# Designing a minibinder against a general stress protein

The target is a general stress protein from the Terrabacteria group.

Target sequence: MVTRSTFTPVADGDALDALWERSGAEPVVLFKHDPFCSISLVAYQEVANLGRDVAVVDVARAKALAKDVAKRTGVRHESPQVIVLRDGAAAWDASHWDITANAIADALADGPATP

Starting binder: PKIFELLEKFYKLMKEKGPDHDELFNTFKELFLELFKTSNRNQRIKVMEEFDEFGKDFKELIEEANDGDDDALEEIRELFKAFYKFLLKLLKLR

The predicted pose of the binder on its target:
Amino acid sequence: MVTRSTFTPVADGDALDALWERSGAEPVVLFKHDPFCSISLVAYQEVANLGRDVAVVDVARAKALAKDVAKRTGVRHESPQVIVLRDGAAAWDASHWDITANAIADALADGPATP
Amino acid sequence: PKIFELLEKFYKLMKEKGPDHDELFNTFKELFLELFKTSNRNQRIKVMEEFDEFGKDFKELIEEANDGDDDALEEIRELFKAFYKFLLKLLKLR
Repeated sequence: MVTRSTFTPVADGDALDALWERSGAEPVVLFKHDPFCSISLVAYQEVANLGRDVAVVDVARAKALAKDVAKRTGVRHESPQVIVLRDGAAAWDASHWDITANAIADALADGPATP
Repeated sequence: PKIFELLEKFYKLMKEKGPDHDELFNTFKELFLELFKTSNRNQRIKVMEEFDEFGKDFKELIEEANDGDDDALEEIRELFKAFYKFLLKLLKLR
């Protein structure tokens, strides 16, 4: 696998708002990543191999933002964690060793393709 | 190849006067990922354990160093030096 993902850091709540809005037009991959944690770095490699645009929340440095994601989605915060957003809602999530490029790709394929 | 390039970069950064802490940590993370990728199952467990121990210590020290604590910077250097020795042992390159 040679195509790598594009990681876009989520800087603040306004960036989250934009992602939620975008999720109405296309699925959004949101990755909650702890750069000081080995399992999160392994997950990072899996997400990097997905070959998609990925929004990244640095949960070690942006704790308030991680809480905001949990509040918006109703998905209990875990680290590492990937959430696929569709139409402003968490359509799928995985944490820790369950985060694989294949699982995320399957989740991206399972939703409505186009209205 | 990639491992050797990352080790050389890591060594150069460790010897700099006033190194960029983010660049040190990013290089360290790249080393971890490359090592994880090329290691067998038992080695991966050890590499993950060492990275987690380093990460916890580094996170605390970098916060102190960013607050202007000069002693924290020296402790970061000692931490990287210790991990560098671990990497050399694991890779058996020297």

All structures and binding outcomes here are computed predictions, not measurements.

## Design 1

Q: Binder Met48 touches target Ser38, Ile39 and Trp97; binder Phe51 touches target Cys37, Ser38 and Leu41. Does affinity rise or fall with leucine in place of Met48 and valine in place of Phe51?

A: Predicted affinity falls sharply, and no reliable complex emerges. Valine may be too small to replace the ring, though both changes could contribute. The starting binder remains the current lead.

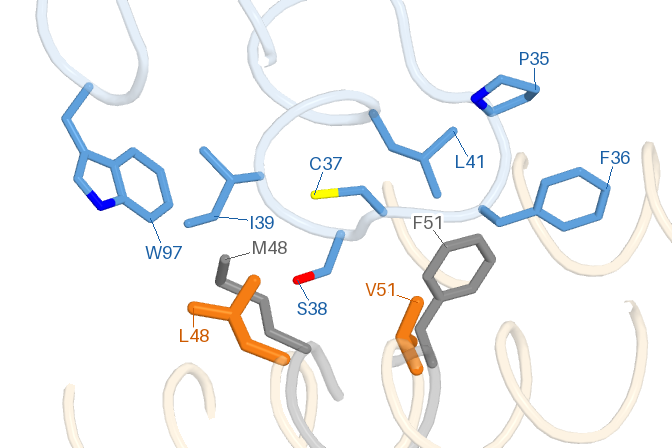
Leucine at 48 and valine at 51 near target Ser38, Leu41 and Trp97, with old side chains gray, new ones orange and target residues blue. These views use one predicted model apiece and draw its polar contacts as dashes; some don't hold up in repeat predictions, and the text doesn't count them.

## Design 2

Q: Would binding strengthen with tyrosine in place of Phe51, which touches target Cys37, Ser38 and Leu41, and lysine in place of Arg77, which has no steady contact?

A: Yes, in the prediction, and this becomes the current lead. Tyr51 keeps those contacts, adds target Phe36 and hydrogen-bonds to the backbone of target Pro35, a plausible source of the gain. Binder Lys59 also bonds to target Ala60's backbone.

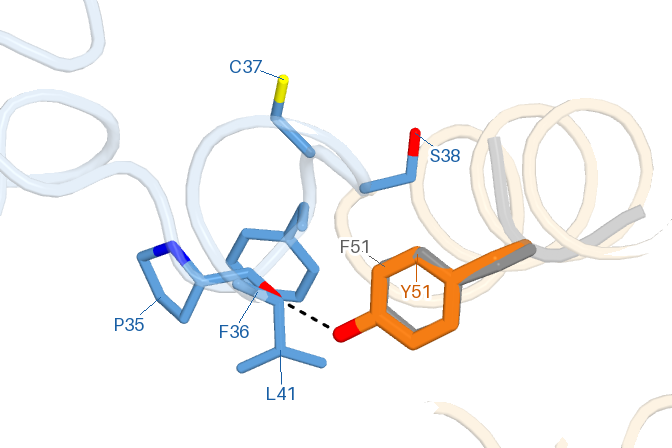
Tyrosine at 51 beside target Pro35, Phe36 and Leu41.

## Design 3

Q: Binder His21 has no steady contact, while Lys29 touches target Leu41, Lys37 grazes target Gln45 and Ile62 grazes target Arg61. Is binding worse with phenylalanine, glutamine, asparagine and leucine in their respective places?

A: No, it is predicted to improve, and all four changes carry forward. Gln29 keeps its contact, Asn37 hydrogen-bonds to target Gln45 and Leu62 meets target Phe36. Binder Lys59 loses its backbone bond but escapes the like charge of target Lys63. No single change can take the credit.

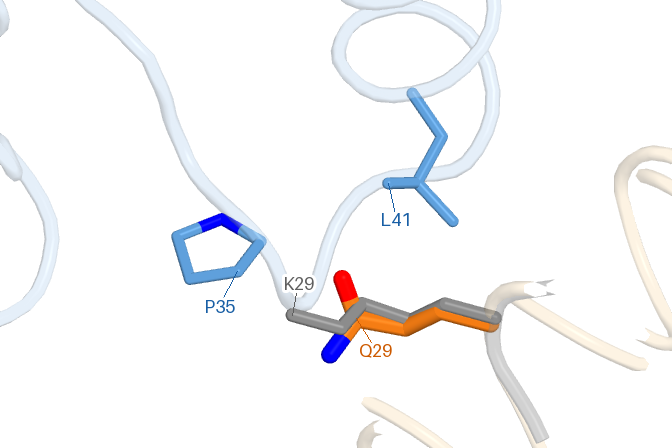
Glutamine at 29 near target Pro35 and Leu41.

## Design 4

Q: Binder Asp52 hydrogen-bonds to target Ser38's side chain and backbone; binder Leu62 touches target Phe36. Is binding unchanged with isoleucine in place of Asp52 and phenylalanine in place of Leu62?

A: No, predicted binding drops steeply, with no dependable placement on the target. Isoleucine's side chain cannot make aspartate's bonds, a likely cost. The current lead stays.

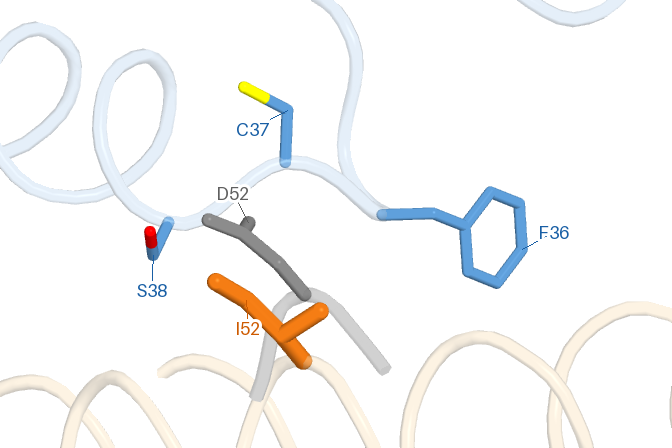
Isoleucine at 52 near target Cys37 and Ser38.

## Design 5

Q: Binder Phe32 touches target Ser38, Leu41 and Val42, and binder Tyr51 bonds to target Pro35. Is binding preserved, improved or reduced with tryptophan in place of Phe32 and leucine in place of Tyr51?

A: Greatly reduced, the model predicts, so both are dropped. Trp32 keeps only target Leu41, and Leu51 packs without the hydrogen bond. Contacts shift elsewhere too, suggesting a disturbed fit.

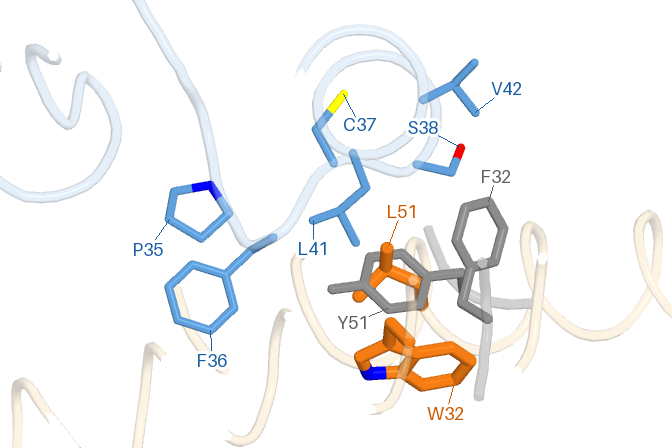
Tryptophan at 32 and leucine at 51 near target Pro35, Leu41 and Val42.

## Design 6

Q: Binder Phe36 touches target Val42 and Trp97; binder Met48 touches target Ser38, Ile39 and Trp97. Is binding diminished by tyrosine in place of Phe36 and alanine in place of Met48?

A: No, predicted binding is about the same, and the current lead stays. Tyr36 keeps target Val42, while Ala48 only brushes target Ser38. Methionine's packing appears dispensable, at least alongside Tyr36.

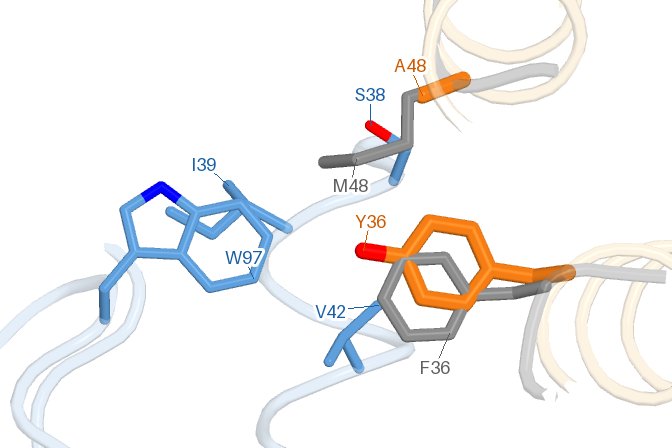
Tyrosine at 36 and alanine at 48 near target Ser38, Val42 and Trp97.

## Design 7

Q: Does the binder gain or lose affinity with glutamate in place of Asp52, bonded to target Ser38, and isoleucine in place of Leu62, resting on target Phe36?

A: It loses much of its predicted affinity and is set aside. Glu52 keeps both bonds, but Ile62 and binder Phe58 lose target Phe36. The longer acid or the branched isoleucine may displace their helix.

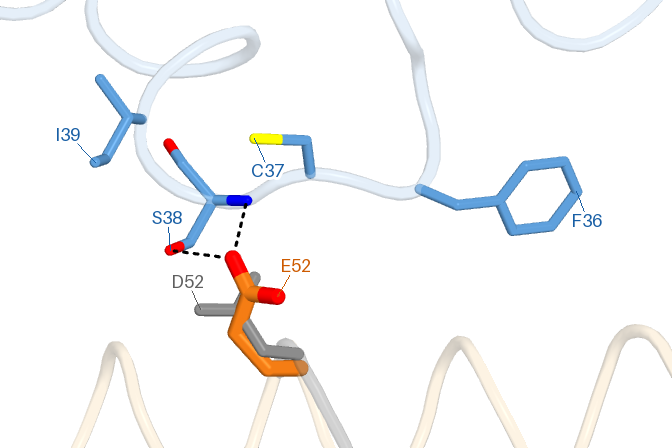
Glutamate at 52 beside target Ser38 and Ile39.

## Design 8

Q: Binder Met48 touches target Ser38, Ile39 and Trp97, and binder Phe58 touches target Phe36; Lys17 and Asp71 lack steady contacts. Would binding strengthen with alanine in place of Lys17, isoleucine in place of Met48, and valines in place of Phe58 and Asp71?

A: No, it is predicted to weaken greatly, so none is kept. Ile48 holds only target Ser38, while Val58 still reaches target Phe36. Binder Phe32 loses target Val42, and a new salt bridge from binder Asp22 to target Arg61 apparently cannot compensate.

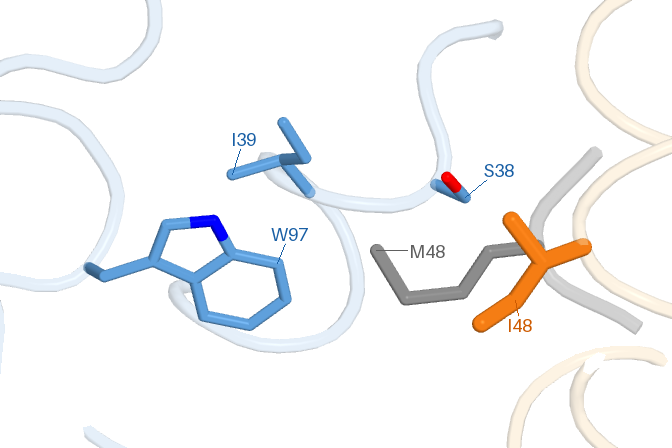
Isoleucine at 48 near target Ser38, Ile39 and Trp97.

## Design 9

Q: Binder Gln29 and Leu33 touch target Leu41, while Tyr51 and Asp52 bond to target Pro35 and Ser38. Is binding worse with alanine, phenylalanine, histidine and glutamate in their respective places?

A: Yes, far worse in the prediction, with no trustworthy binding arrangement. Four interface positions change together, so the cause is unresolved. The current lead stays.

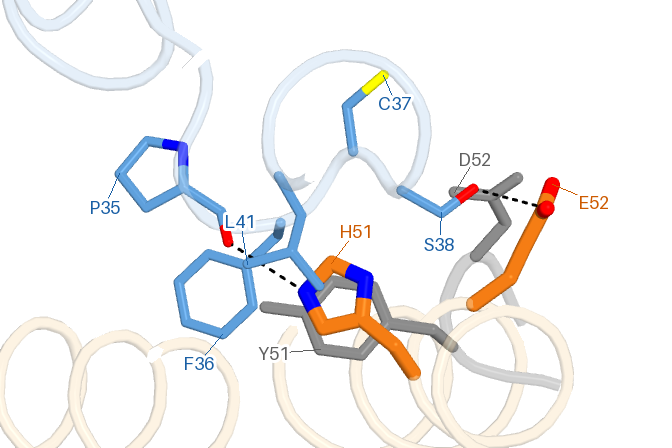
Histidine at 51 and glutamate at 52 near target Pro35 and Ser38.

## Design 10

Q: Binder Phe25 touches target Pro35 and Phe36; binder Phe36 touches target Val42 and Trp97. Is binding unchanged with leucine in place of Phe25 and methionine in place of binder Phe36?

A: No, predicted binding falls a long way, and both are discarded. Leu25 retains its partners, but Met36 finds no lasting one. Either site may need a ring.

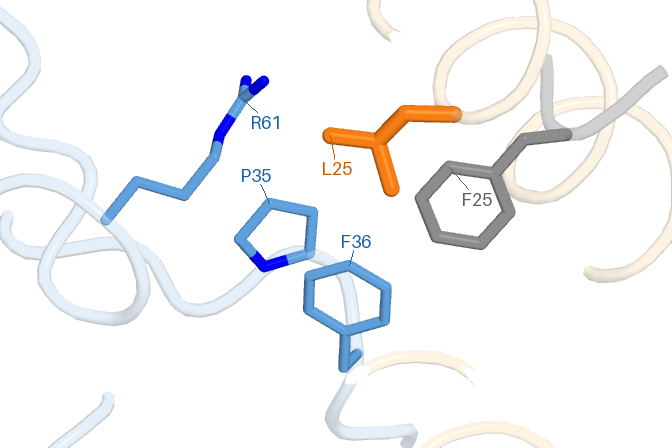
Leucine at 25 near target Pro35 and Phe36.

## Design 11

Q: Is binding preserved, improved or reduced with histidine in place of Phe32, which touches target Ser38, Leu41 and Val42, and phenylalanine in place of Tyr51, which bonds to target Pro35?

A: Predicted binding is much reduced; the current lead stays. His32 bonds to target Ser38 but loses Val42, and Phe51 loses target Pro35 and Phe36. A polar ring may suit the greasy Leu41–Val42 patch poorly.

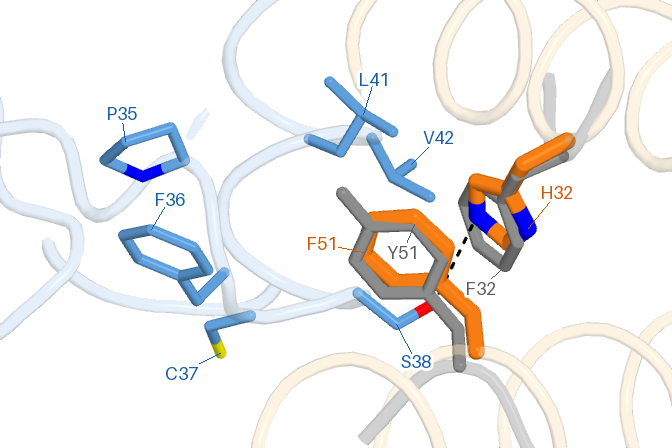
Histidine at 32 and phenylalanine at 51 near target Ser38, Leu41 and Val42.

## Design 12

Q: Is binding diminished by tyrosine in place of binder Phe36, which touches target Val42 and Trp97, and phenylalanine in place of Tyr51, which bonds to target Pro35?

A: No, modelled binding holds about level, and the current lead stays. Tyr36 keeps target Val42; Phe51 keeps its packing without the bond. The hydroxyl at 51 thus seems optional here, pointing to His32 as design 11's likelier problem.

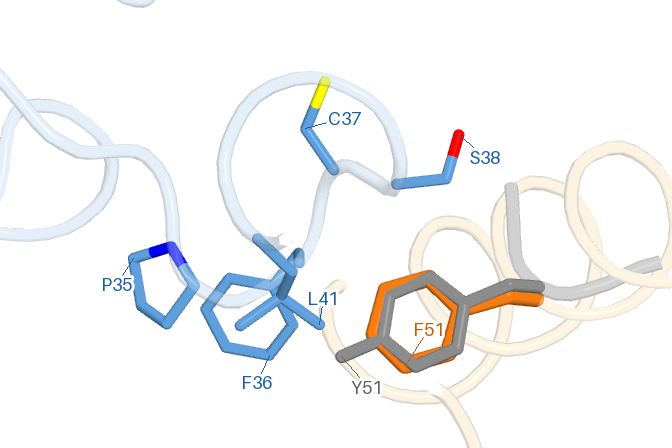
Phenylalanine at 51 beside target Pro35, Phe36 and Leu41.

## Design 13

Q: Does affinity rise or fall with alanine in place of binder Phe36, which touches target Val42 and Trp97, and phenylalanine in place of Leu62, which touches target Phe36?

A: Predicted affinity falls heavily, so neither is kept. Ala36 loses both partners, and Phe62 merely skims target Arg61. Lost nonpolar packing at both sites is the probable reason.

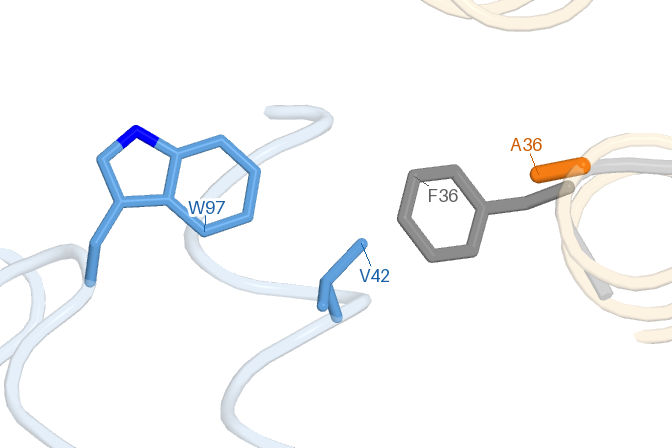
Alanine at 36 with target Val42 and Trp97.

## Design 14

Q: Binder Phe32 touches target Leu41 and Val42, Asn37 bonds to target Gln45, and Tyr51 and Leu62 touch target Phe36. Would binding strengthen with methionine, glutamine, glutamate and alanine in their respective places?

A: No, predicted binding is far weaker, and the model settles on no credible complex. Burying glutamate's charge may be costly, though any of the four could contribute. The current lead stays.

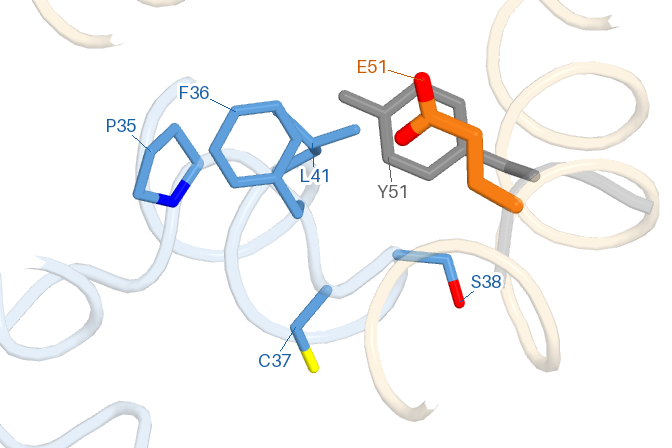
Glutamate at 51 near target Phe36, Cys37 and Leu41.

## Design 15

Q: Is binding worse with histidine in place of Phe25, which touches target Pro35 and Phe36, and tyrosine in place of binder Phe36, which touches target Val42 and Trp97?

A: No, it is predicted to be better, and this becomes the current lead. His25 keeps the packing and adds a hydrogen bond to target Pro35's backbone; Tyr36 keeps target Val42. Earlier Tyr36 designs stayed level, so histidine is the likelier contributor, although it is never tested alone.

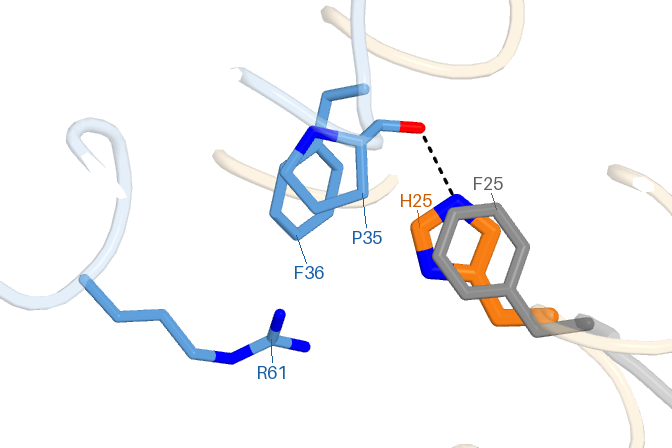
Histidine at 25 beside target Pro35 and Phe36.

## Design 16

Q: Is binding unchanged with leucine in place of Lys46, which lacks steady contacts, and isoleucine in place of Met48, which touches target Ser38, Ile39 and Trp97?

A: No, predicted binding declines, and both are dropped. Ile48 loses target Ile39, although binder Tyr36 gains target Trp97. Since alanine at 48 is tolerated in design 6, isoleucine's branched shape, or Leu46, may matter more than the lost contact.

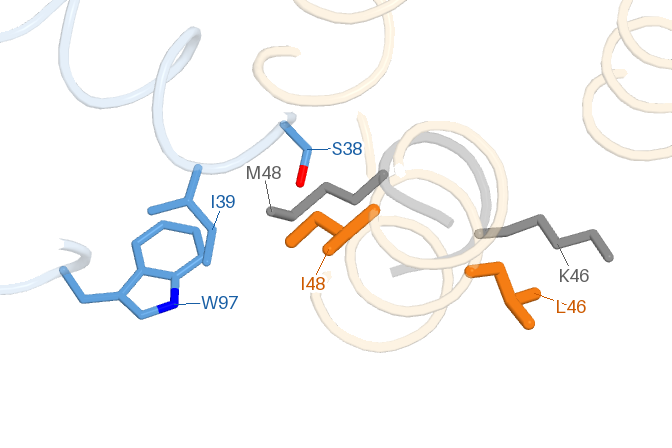
Leucine at 46 and isoleucine at 48, with target Ser38, Ile39 and Trp97.

## Design 17

Q: Is binding preserved, improved or reduced with leucine in place of Asn26 and alanine in place of Leu91, neither of which steadily touches the target?

A: Improved, by prediction, making this the current lead. Neither new residue forms a steady contact, so contacts do not explain the gain.

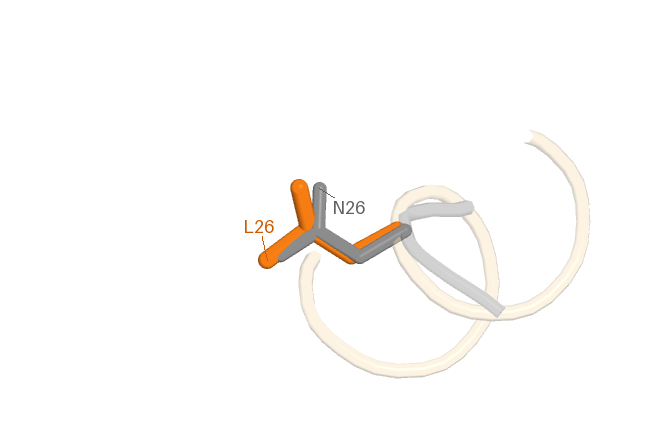
Leucine at 26, with no target residue close enough to draw.

## Design 18

Q: Is binding diminished by alanine in place of Gln29, which touches target Leu41, and tyrosine in place of Asp52, which bonds to target Ser38?

A: Yes, predicted binding is severely diminished, with no convincing docked structure. Tyrosine is probably too bulky for aspartate's spot, though Ala29 may share the blame. The current lead stays.

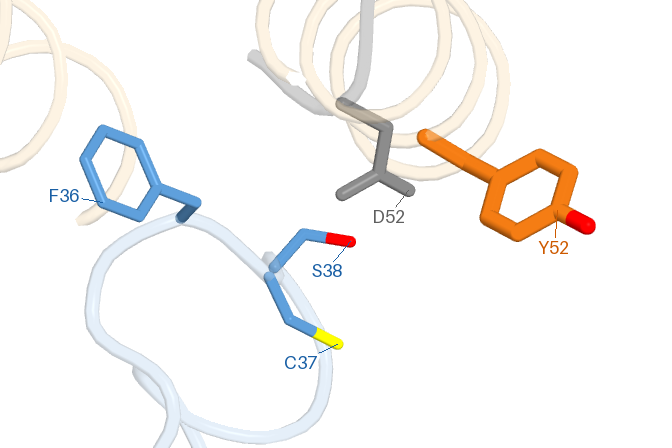
Tyrosine at 52 near target Cys37 and Ser38.

## Design 19

Q: Binder Met48 touches target Ser38, Ile39 and Trp97, and Phe54 lacks steady contacts. Binder Phe58 and Lys59 touch target Phe36, with Lys59 also salt-bridging target Asp34. Does affinity rise or fall with isoleucine, tyrosine, valine and serine at 48, 54, 58 and 59, respectively?

A: Predicted affinity falls steeply, and none is kept. Ile48 loses target Ile39, while Ser59 loses the salt bridge and only grazes target Phe36, which Val58 still touches. These losses plausibly add up.

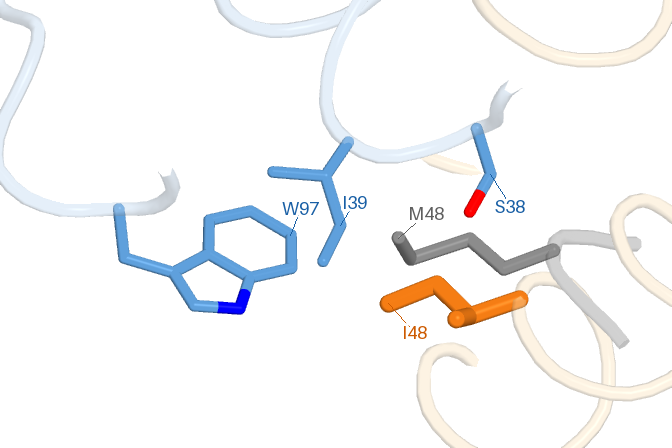
Isoleucine at 48 beside target Ser38, Ile39 and Trp97.

## The final binder

Design 17 is the best overall, with far better predicted binding than the start. It carries the changes from designs 2, 3, 15 and 17.

Final sequence: PKIFELLEKFYKLMKEKGPDFDELHLTFQELFLELYNTSNRNQRIKVMEEYDEFGKDFKELLEEANDGDDDALEEIKELFKAFYKFLLKLAKLR

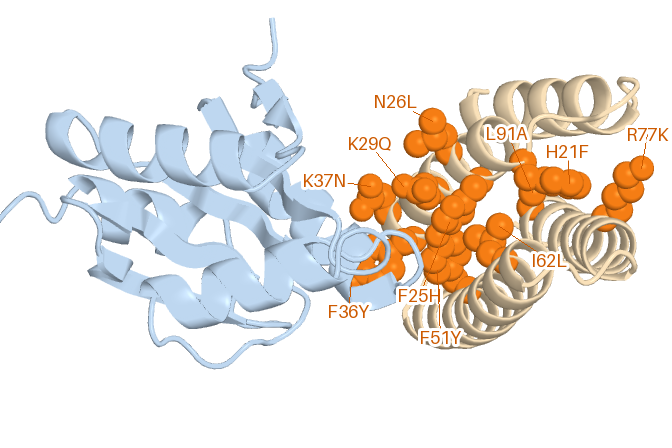
The final complex, with the target pale blue, the binder pale orange and side chains that differ from the start as orange spheres.

## What this target wants

The predictions favor a binder whose second and third helices cover the target from Asp34 to Gln45. Three polar groups meet this stretch's backbone: binder His25 and Tyr51 bond to target Pro35, and binder Asp52 to target Ser38.

Around those bonds, the models favor nonpolar packing. Binder Phe32, Leu33 and an aromatic residue at 36 cover target Leu41 and Val42, helped by binder Gln29. Binder His25, Tyr51, Phe58 and Leu62 surround target Phe36. At the edges, binder Asn37 bonds to target Gln45, and binder Asp22 and Lys59 pair with target Arg61 and Asp34.

The predictions argue against replacing binder Asp52, Phe32 or Leu62, removing the ring at 36, putting anything but tyrosine or phenylalanine at 51, or using isoleucine at 48. Every design changes several residues at once, so these preferences remain inferences.